A helical surface that mixes hydrocarbon with charge poses a double problem: a partner must cover the oily patches closely without stranding charged groups away from water. The surface here belonged to a DUF2384 domain-containing protein from Dyella psychrodurans, and the partner was a helical minibinder of 92 residues.

Target sequence: MHKQPSRFVDIAKDVAEVESLHERSRIKAFEWLETYAPSLAGAALLMCGGRDRAARWMCVKHRMLDGHSAYEALAQGELDQVWDLLIGAGKRT

Starting binder: SNEDYLRRIEKLAEKVKEAAKSPPSESALERLRKLMRQLMELMFEVEDDDELDEEEKRELKKELREVFKRLAIVYREVMARLERRRARRRRR

All structures and outcomes came from prediction, so effects on binding were plausible estimates rather than measurements. The starting binder had no reliably placed position on the target.

The first round combined M40F in the binder's second helix with F68L and I73K in its third, at positions with no contacts that could yet be assigned. The variant ranked lower and was dropped. It also lacked a dependable pose, leaving no structural explanation.

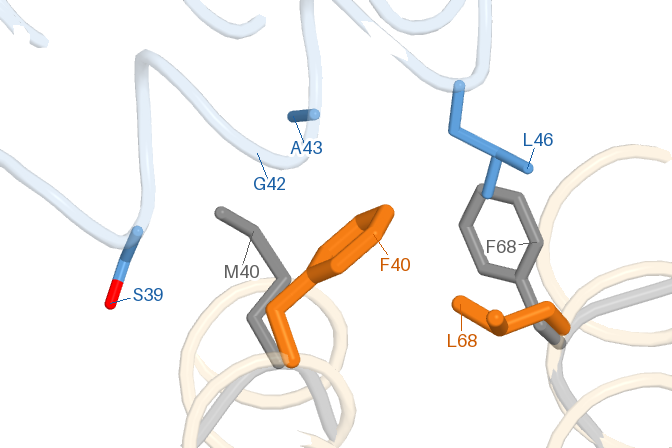
F68L and M40F near target Ser39, Gly42, Ala43 and Leu46, with the old binder overlaid on the new pose (old side chains gray, new orange, target residues blue). Only one of the repeated predictions is pictured each time, with dashes for its possible hydrogen bonds; the text counts only contacts that most of the models share.

Round two made the swap M36N in the second helix of the still unplaced binder. It outperformed the start by a wide margin in silico and became the best design so far. A defined pose emerged, with Asn36 against the target's Leu46. A shorter, polar side chain may have let the helices settle, although that contact alone hardly explained so large a gain.

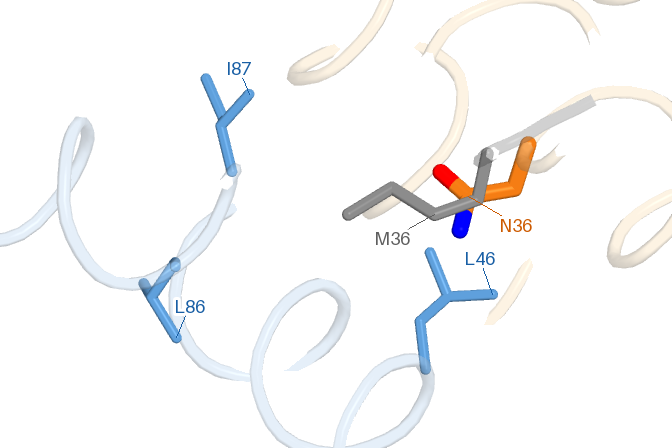
M36N with target Leu46, Leu86 and Ile87.

In round three, K69A, L71P and Y75K altered the third helix. Lys69 had rested on the target's Trp83, Leu71 had grazed its Leu46, and Tyr75 had covered its Leu45 and Leu46. The result was far inferior by the score, and the pose became uncertain. Lost packing, a helix-breaking proline and a charge facing leucines were all plausible causes.

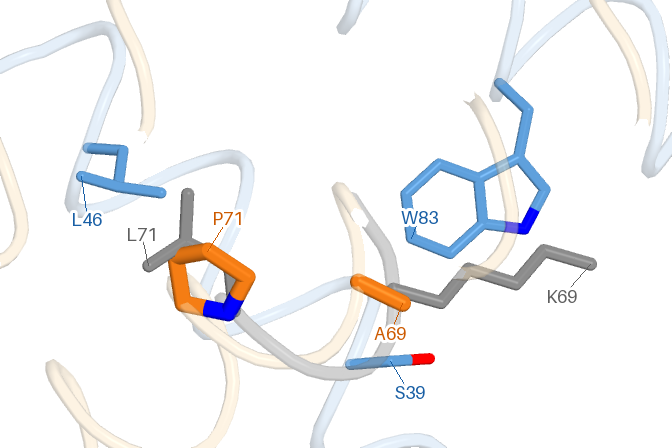
K69A and L71P, overlaid on the earlier pose, with target Ser39, Leu46 and Trp83.

Round four changed only Tyr75, the residue over the target's two leucines, through Y75M. This ranked far lower, and no trustworthy pose remained. Hydrophobicity alone was apparently insufficient, since flexible methionine lacks the broad, rigid face of a ring.

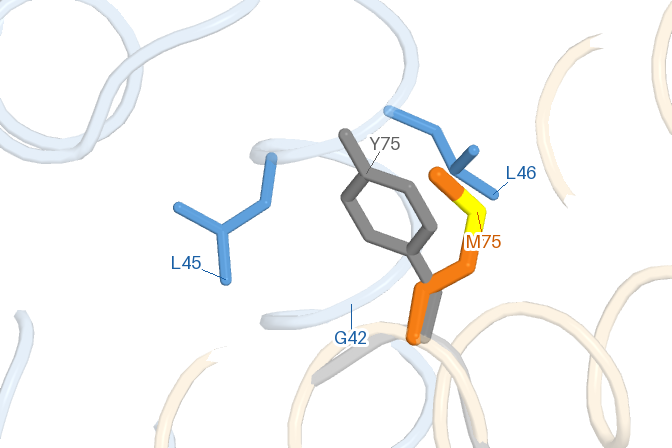
Y75M, overlaid on the earlier pose, with target Gly42, Leu45 and Leu46.

Round five brought R76F to the third helix, where arginine had lain along the target's Glu34, Pro38, Gly42 and Leu45 and formed a salt bridge with Glu34. The swap ranked higher and was kept. Phe76 packed against target Glu34, Pro38 and Ala41, while the binder's Met43 and Phe44 reached target Ile87 and Gly88. A ring probably suited this largely nonpolar patch well enough to offset the ion pair, and another lost between binder Glu83 and target Arg51.

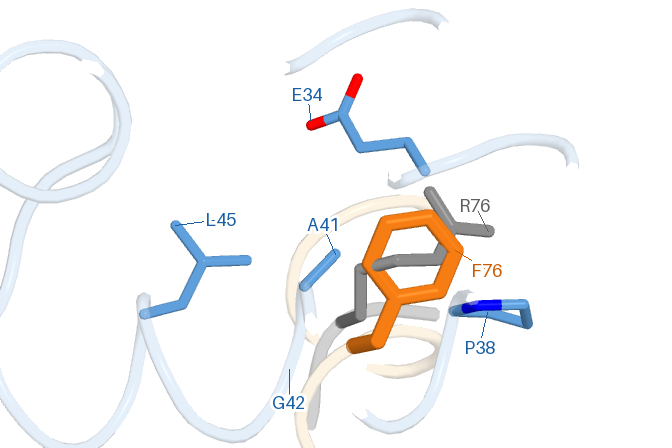
R76F with target Glu34, Pro38, Ala41, Gly42 and Leu45.

The sixth round paired L32F with I73V. Leu32, in the second helix, had no persistent partner, and Ile73 touched the target's Ser39. The ranking stayed about level, and neither swap was retained. Phe32 only brushed target Leu46 and Val73 kept the serine contact, so the interface had changed little.

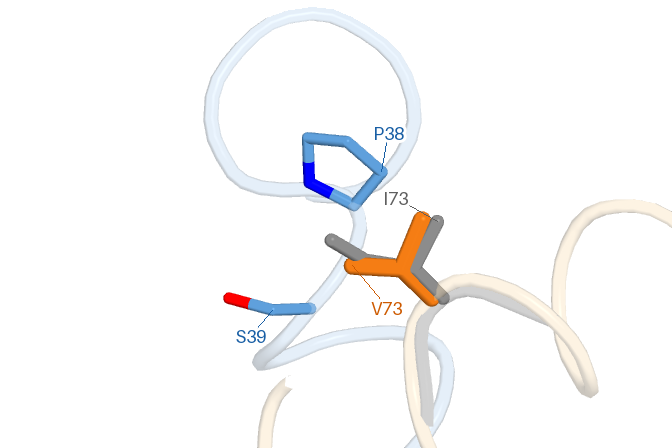
I73V with target Pro38 and Ser39.

Round seven introduced M79L and A80K at two third-helix positions without lasting target contacts. Superior by the score, the pair was carried forward. Leu79 met the target's Leu45, and the binder's Ile73 and Phe76 extended their packing around target Pro38, Gly42 and Leu45. Lys80 lay near the target's Arg51, a potentially repulsive pairing. Better nonpolar coverage may have outweighed it, but neither swap could be credited separately.

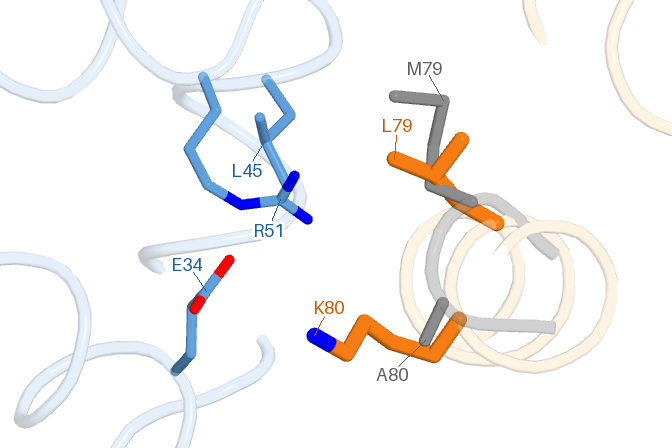
A80K and M79L with target Glu34, Leu45 and Arg51.

In round eight, D50R reversed the charge of a loop residue that had no regular contact with the target. The design ranked about the same and was set aside. Arginine found no partner either, consistent with a position outside the interface.

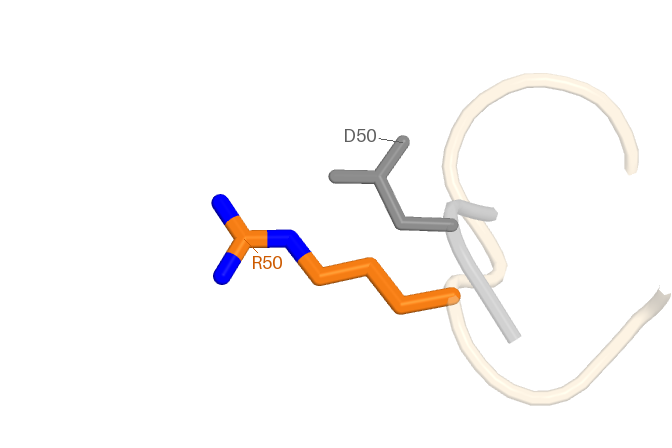
D50R, with no target residue near enough to be drawn.

Round nine made K69L, replacing the lysine that lay against the target's Trp83. It underperformed badly in silico. Leucine still touched the tryptophan, but contacts elsewhere disappeared, including binder Phe68 on target Leu86 and a salt bridge from binder Asp48 to target Arg92. Lysine's slender chain and charged tip may fit beside an indole ring better than a branched hydrocarbon, though the contacts did not settle the cause.

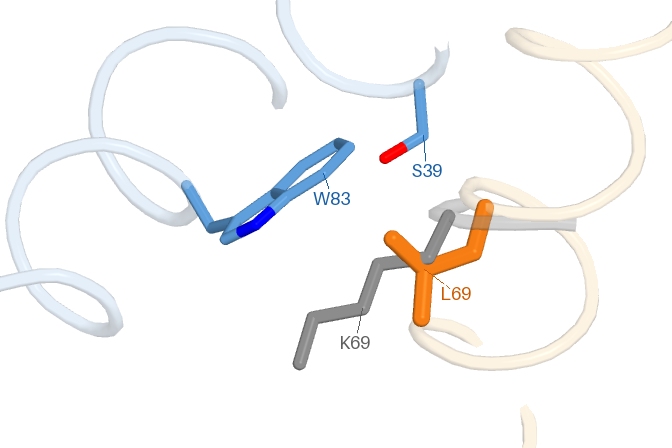
K69L with target Ser39 and Trp83.

The swap in round ten was F76S, removing a ring that now spanned the target's Glu34, Pro38, Ala41, Gly42 and Leu45. It ranked lower. Serine reached only Pro38, and a new hydrogen bond from binder Lys80 to the backbone of target Glu34 apparently failed to make up for the lost coverage in this design.

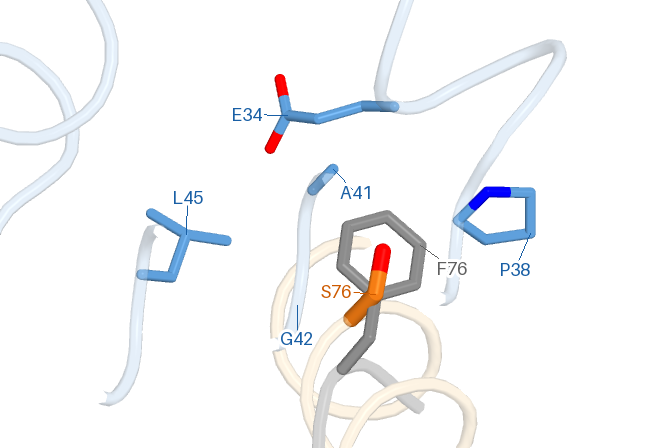
F76S with target Glu34, Pro38, Ala41, Gly42 and Leu45.

Round eleven combined F44M, R65K and I73L. Phe44, in the second helix, had touched the target's Gly88 and Arg92. In the third helix, Arg65 had paired with target Asp80 and Asp84 beside Trp83, and Ile73 had rested on target Pro38 and Ser39. The trio outperformed its parent in silico and became the best design so far. Lys65 preserved both salt bridges and packed on target Trp83 and Ile87, while Leu73 kept the isoleucine's partners. Met44 lay against target Lys91, and the unchanged Met40 gained target Ile87, Gly90 and Lys91. Closer seating of the second helix may have supplied the benefit, which belonged to the swaps as a group.

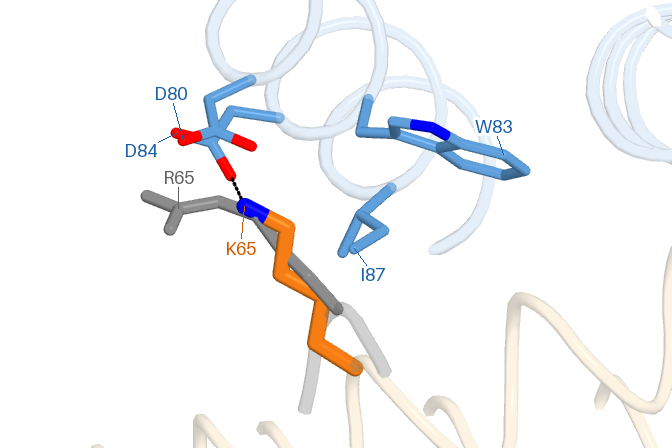
R65K with target Asp80, Trp83, Asp84 and Ile87.

Round twelve applied L73P to the leucine over the target's Pro38 and Ser39. The variant was inferior by the score. Proline kept only Ser39, and the neighbouring binder Ala72 left target Gly42. Valine had been tolerated with the same single contact, so the likelier problem was proline's backbone, which cannot donate a helical hydrogen bond.

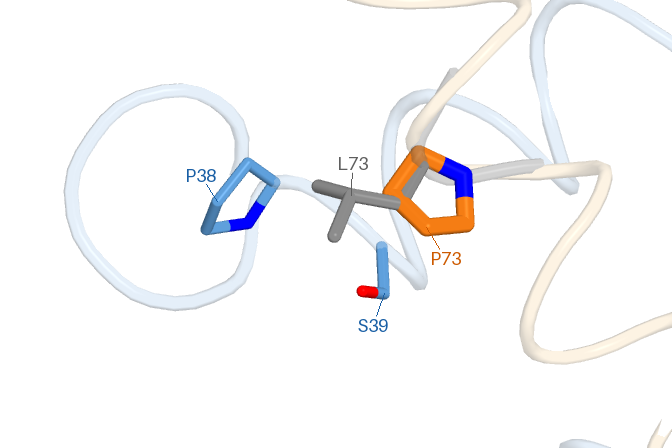
L73P with target Pro38 and Ser39.

In round thirteen came M43D, K65V and A72L. Met43 had packed on the target's Ile87, Lys65 had bridged its two aspartates, and Ala72 had sat against its Gly42 and Ala43. The design ranked far lower and could no longer be placed with confidence. Any of the swaps might have been responsible: one put a charge beside hydrocarbon, one removed ion pairs, and one added bulk where the helices approached closely.

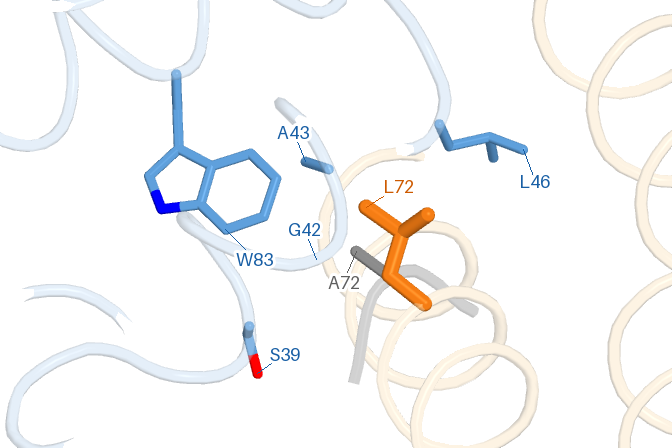
A72L with target Ser39, Gly42, Ala43, Leu46 and Trp83.

Round fourteen joined R33P, L73V and F76A. Arg33, in the second helix, had skimmed the target's Leu46, Leu73 had covered its Pro38 and Ser39, and Phe76 had met its Glu34, Pro38 and Ala41. This combination underperformed heavily in silico. Val73 lost Pro38, Ala76 made only glancing contacts, and binder Lys80 lost the salt bridge it had by then formed with target Glu34. Thinner packing and a proline within a helix could both have contributed.

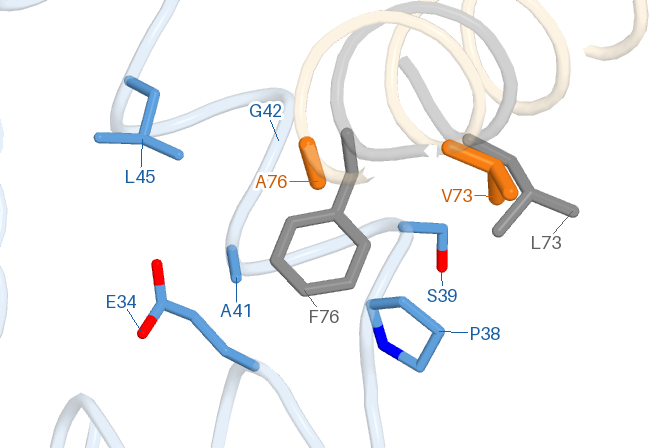
F76A and L73V with target Glu34, Pro38, Ser39, Ala41, Gly42 and Leu45.

Round fifteen used L71F to enlarge a side chain that just reached the target's Leu46. The score was essentially unchanged, and leucine stayed. The ring packed more fully on Leu46, but binder Ala72 shifted from target Gly42 to Ser39, suggesting that contacts had been redistributed with little net benefit.

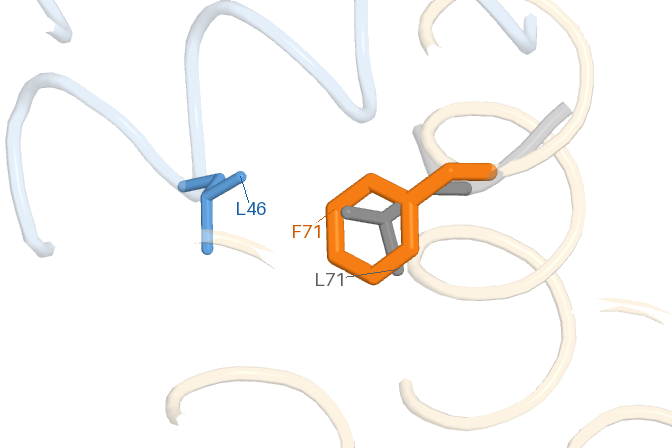
L71F with target Leu46.

Round sixteen coupled M43I, at the contact with the target's Ile87, with L79V, at a position now only lightly touching its Leu45 and Arg51. The variant ranked alongside the best design so far without displacing it. Ile43 grazed target Ile87 and Lys91, and Val79 kept the same faint contacts. Both positions seemed to tolerate a different aliphatic shape.

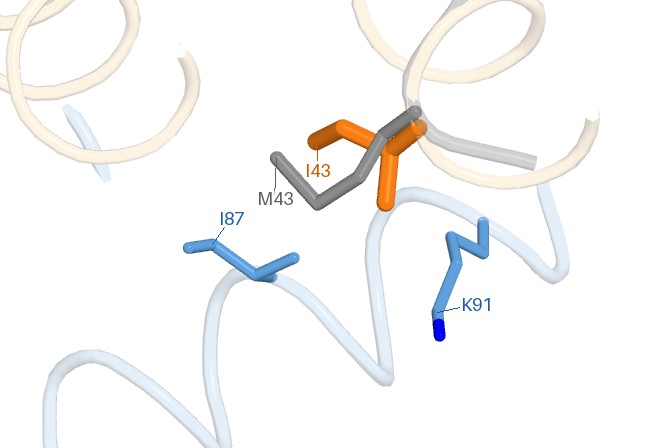
M43I with target Ile87 and Lys91.

Round seventeen repeated F76S in the updated binder, whose ring lay on the target's Glu34, Pro38 and Ala41. This time the ranking scarcely moved, and phenylalanine was retained. Ser76 packed on target Pro38 and hydrogen-bonded to its backbone, while binder Lys80 exchanged its salt bridge with target Glu34 for a backbone hydrogen bond and moved clear of target Arg51. The serine's hydrogen bond, absent in round ten, or the support added in round eleven may have made the ring dispensable.

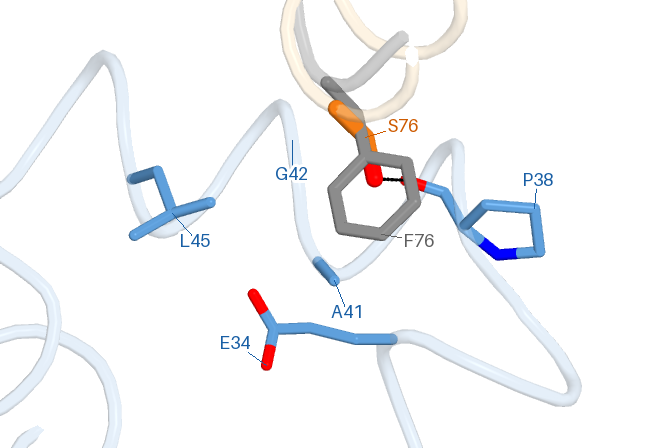
F76S with target Glu34, Pro38, Ala41, Gly42 and Leu45.

The best design overall was that of round eleven, carrying M36N, F44M, R65K, I73L, R76F, M79L and A80K. It ranked far above the start and had a confidently predicted interface.

Final binder: SNEDYLRRIEKLAEKVKEAAKSPPSESALERLRKLNRQLMELMMEVEDDDELDEEEKRELKKELKEVFKRLALVYFEVLKRLERRRARRRRR

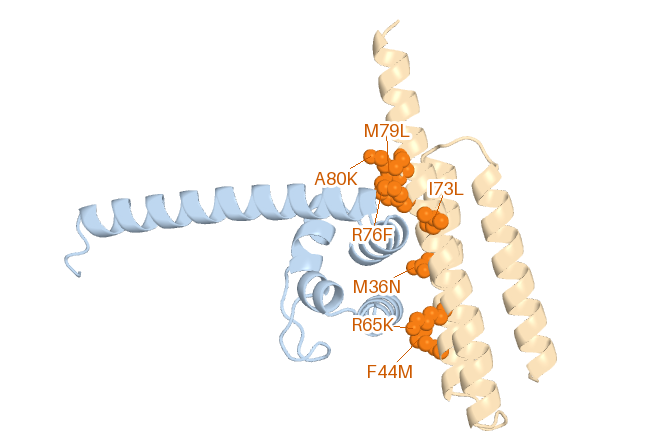
The final complex, with the target pale blue, the binder pale orange and side chains that differ from the start as orange spheres.

The predictions favored a third helix laid closely against the target, with Tyr75 over target Leu45 and Leu46, Lys69 on target Trp83, and Phe68 across target Ala43, Trp83 and Ile87. Small Ala72 faced target Gly42 and Ala43, and an aliphatic residue at binder position 73 lay by target Pro38 and Ser39. Phenylalanine was preferred to arginine at position 76, although serine matched it in one setting. On the second helix, the predictions favored Asn36 beside target Leu46 and accommodated methionines at 40, 43 and 44 along target Ile87, Gly90 and Lys91.

Complementary charges bordered this packing: binder Lys65 with target Asp80 and Asp84, and binder Glu47, Lys80 and Glu83 with target Lys91, Glu34 and Arg51, respectively. The predictions argued most clearly against replacing Tyr75 or Lys69 with a merely hydrophobic chain, and against proline in the contacting helices. Bulk at position 72 and an acid at 43 were also suspect, though neither was tried alone.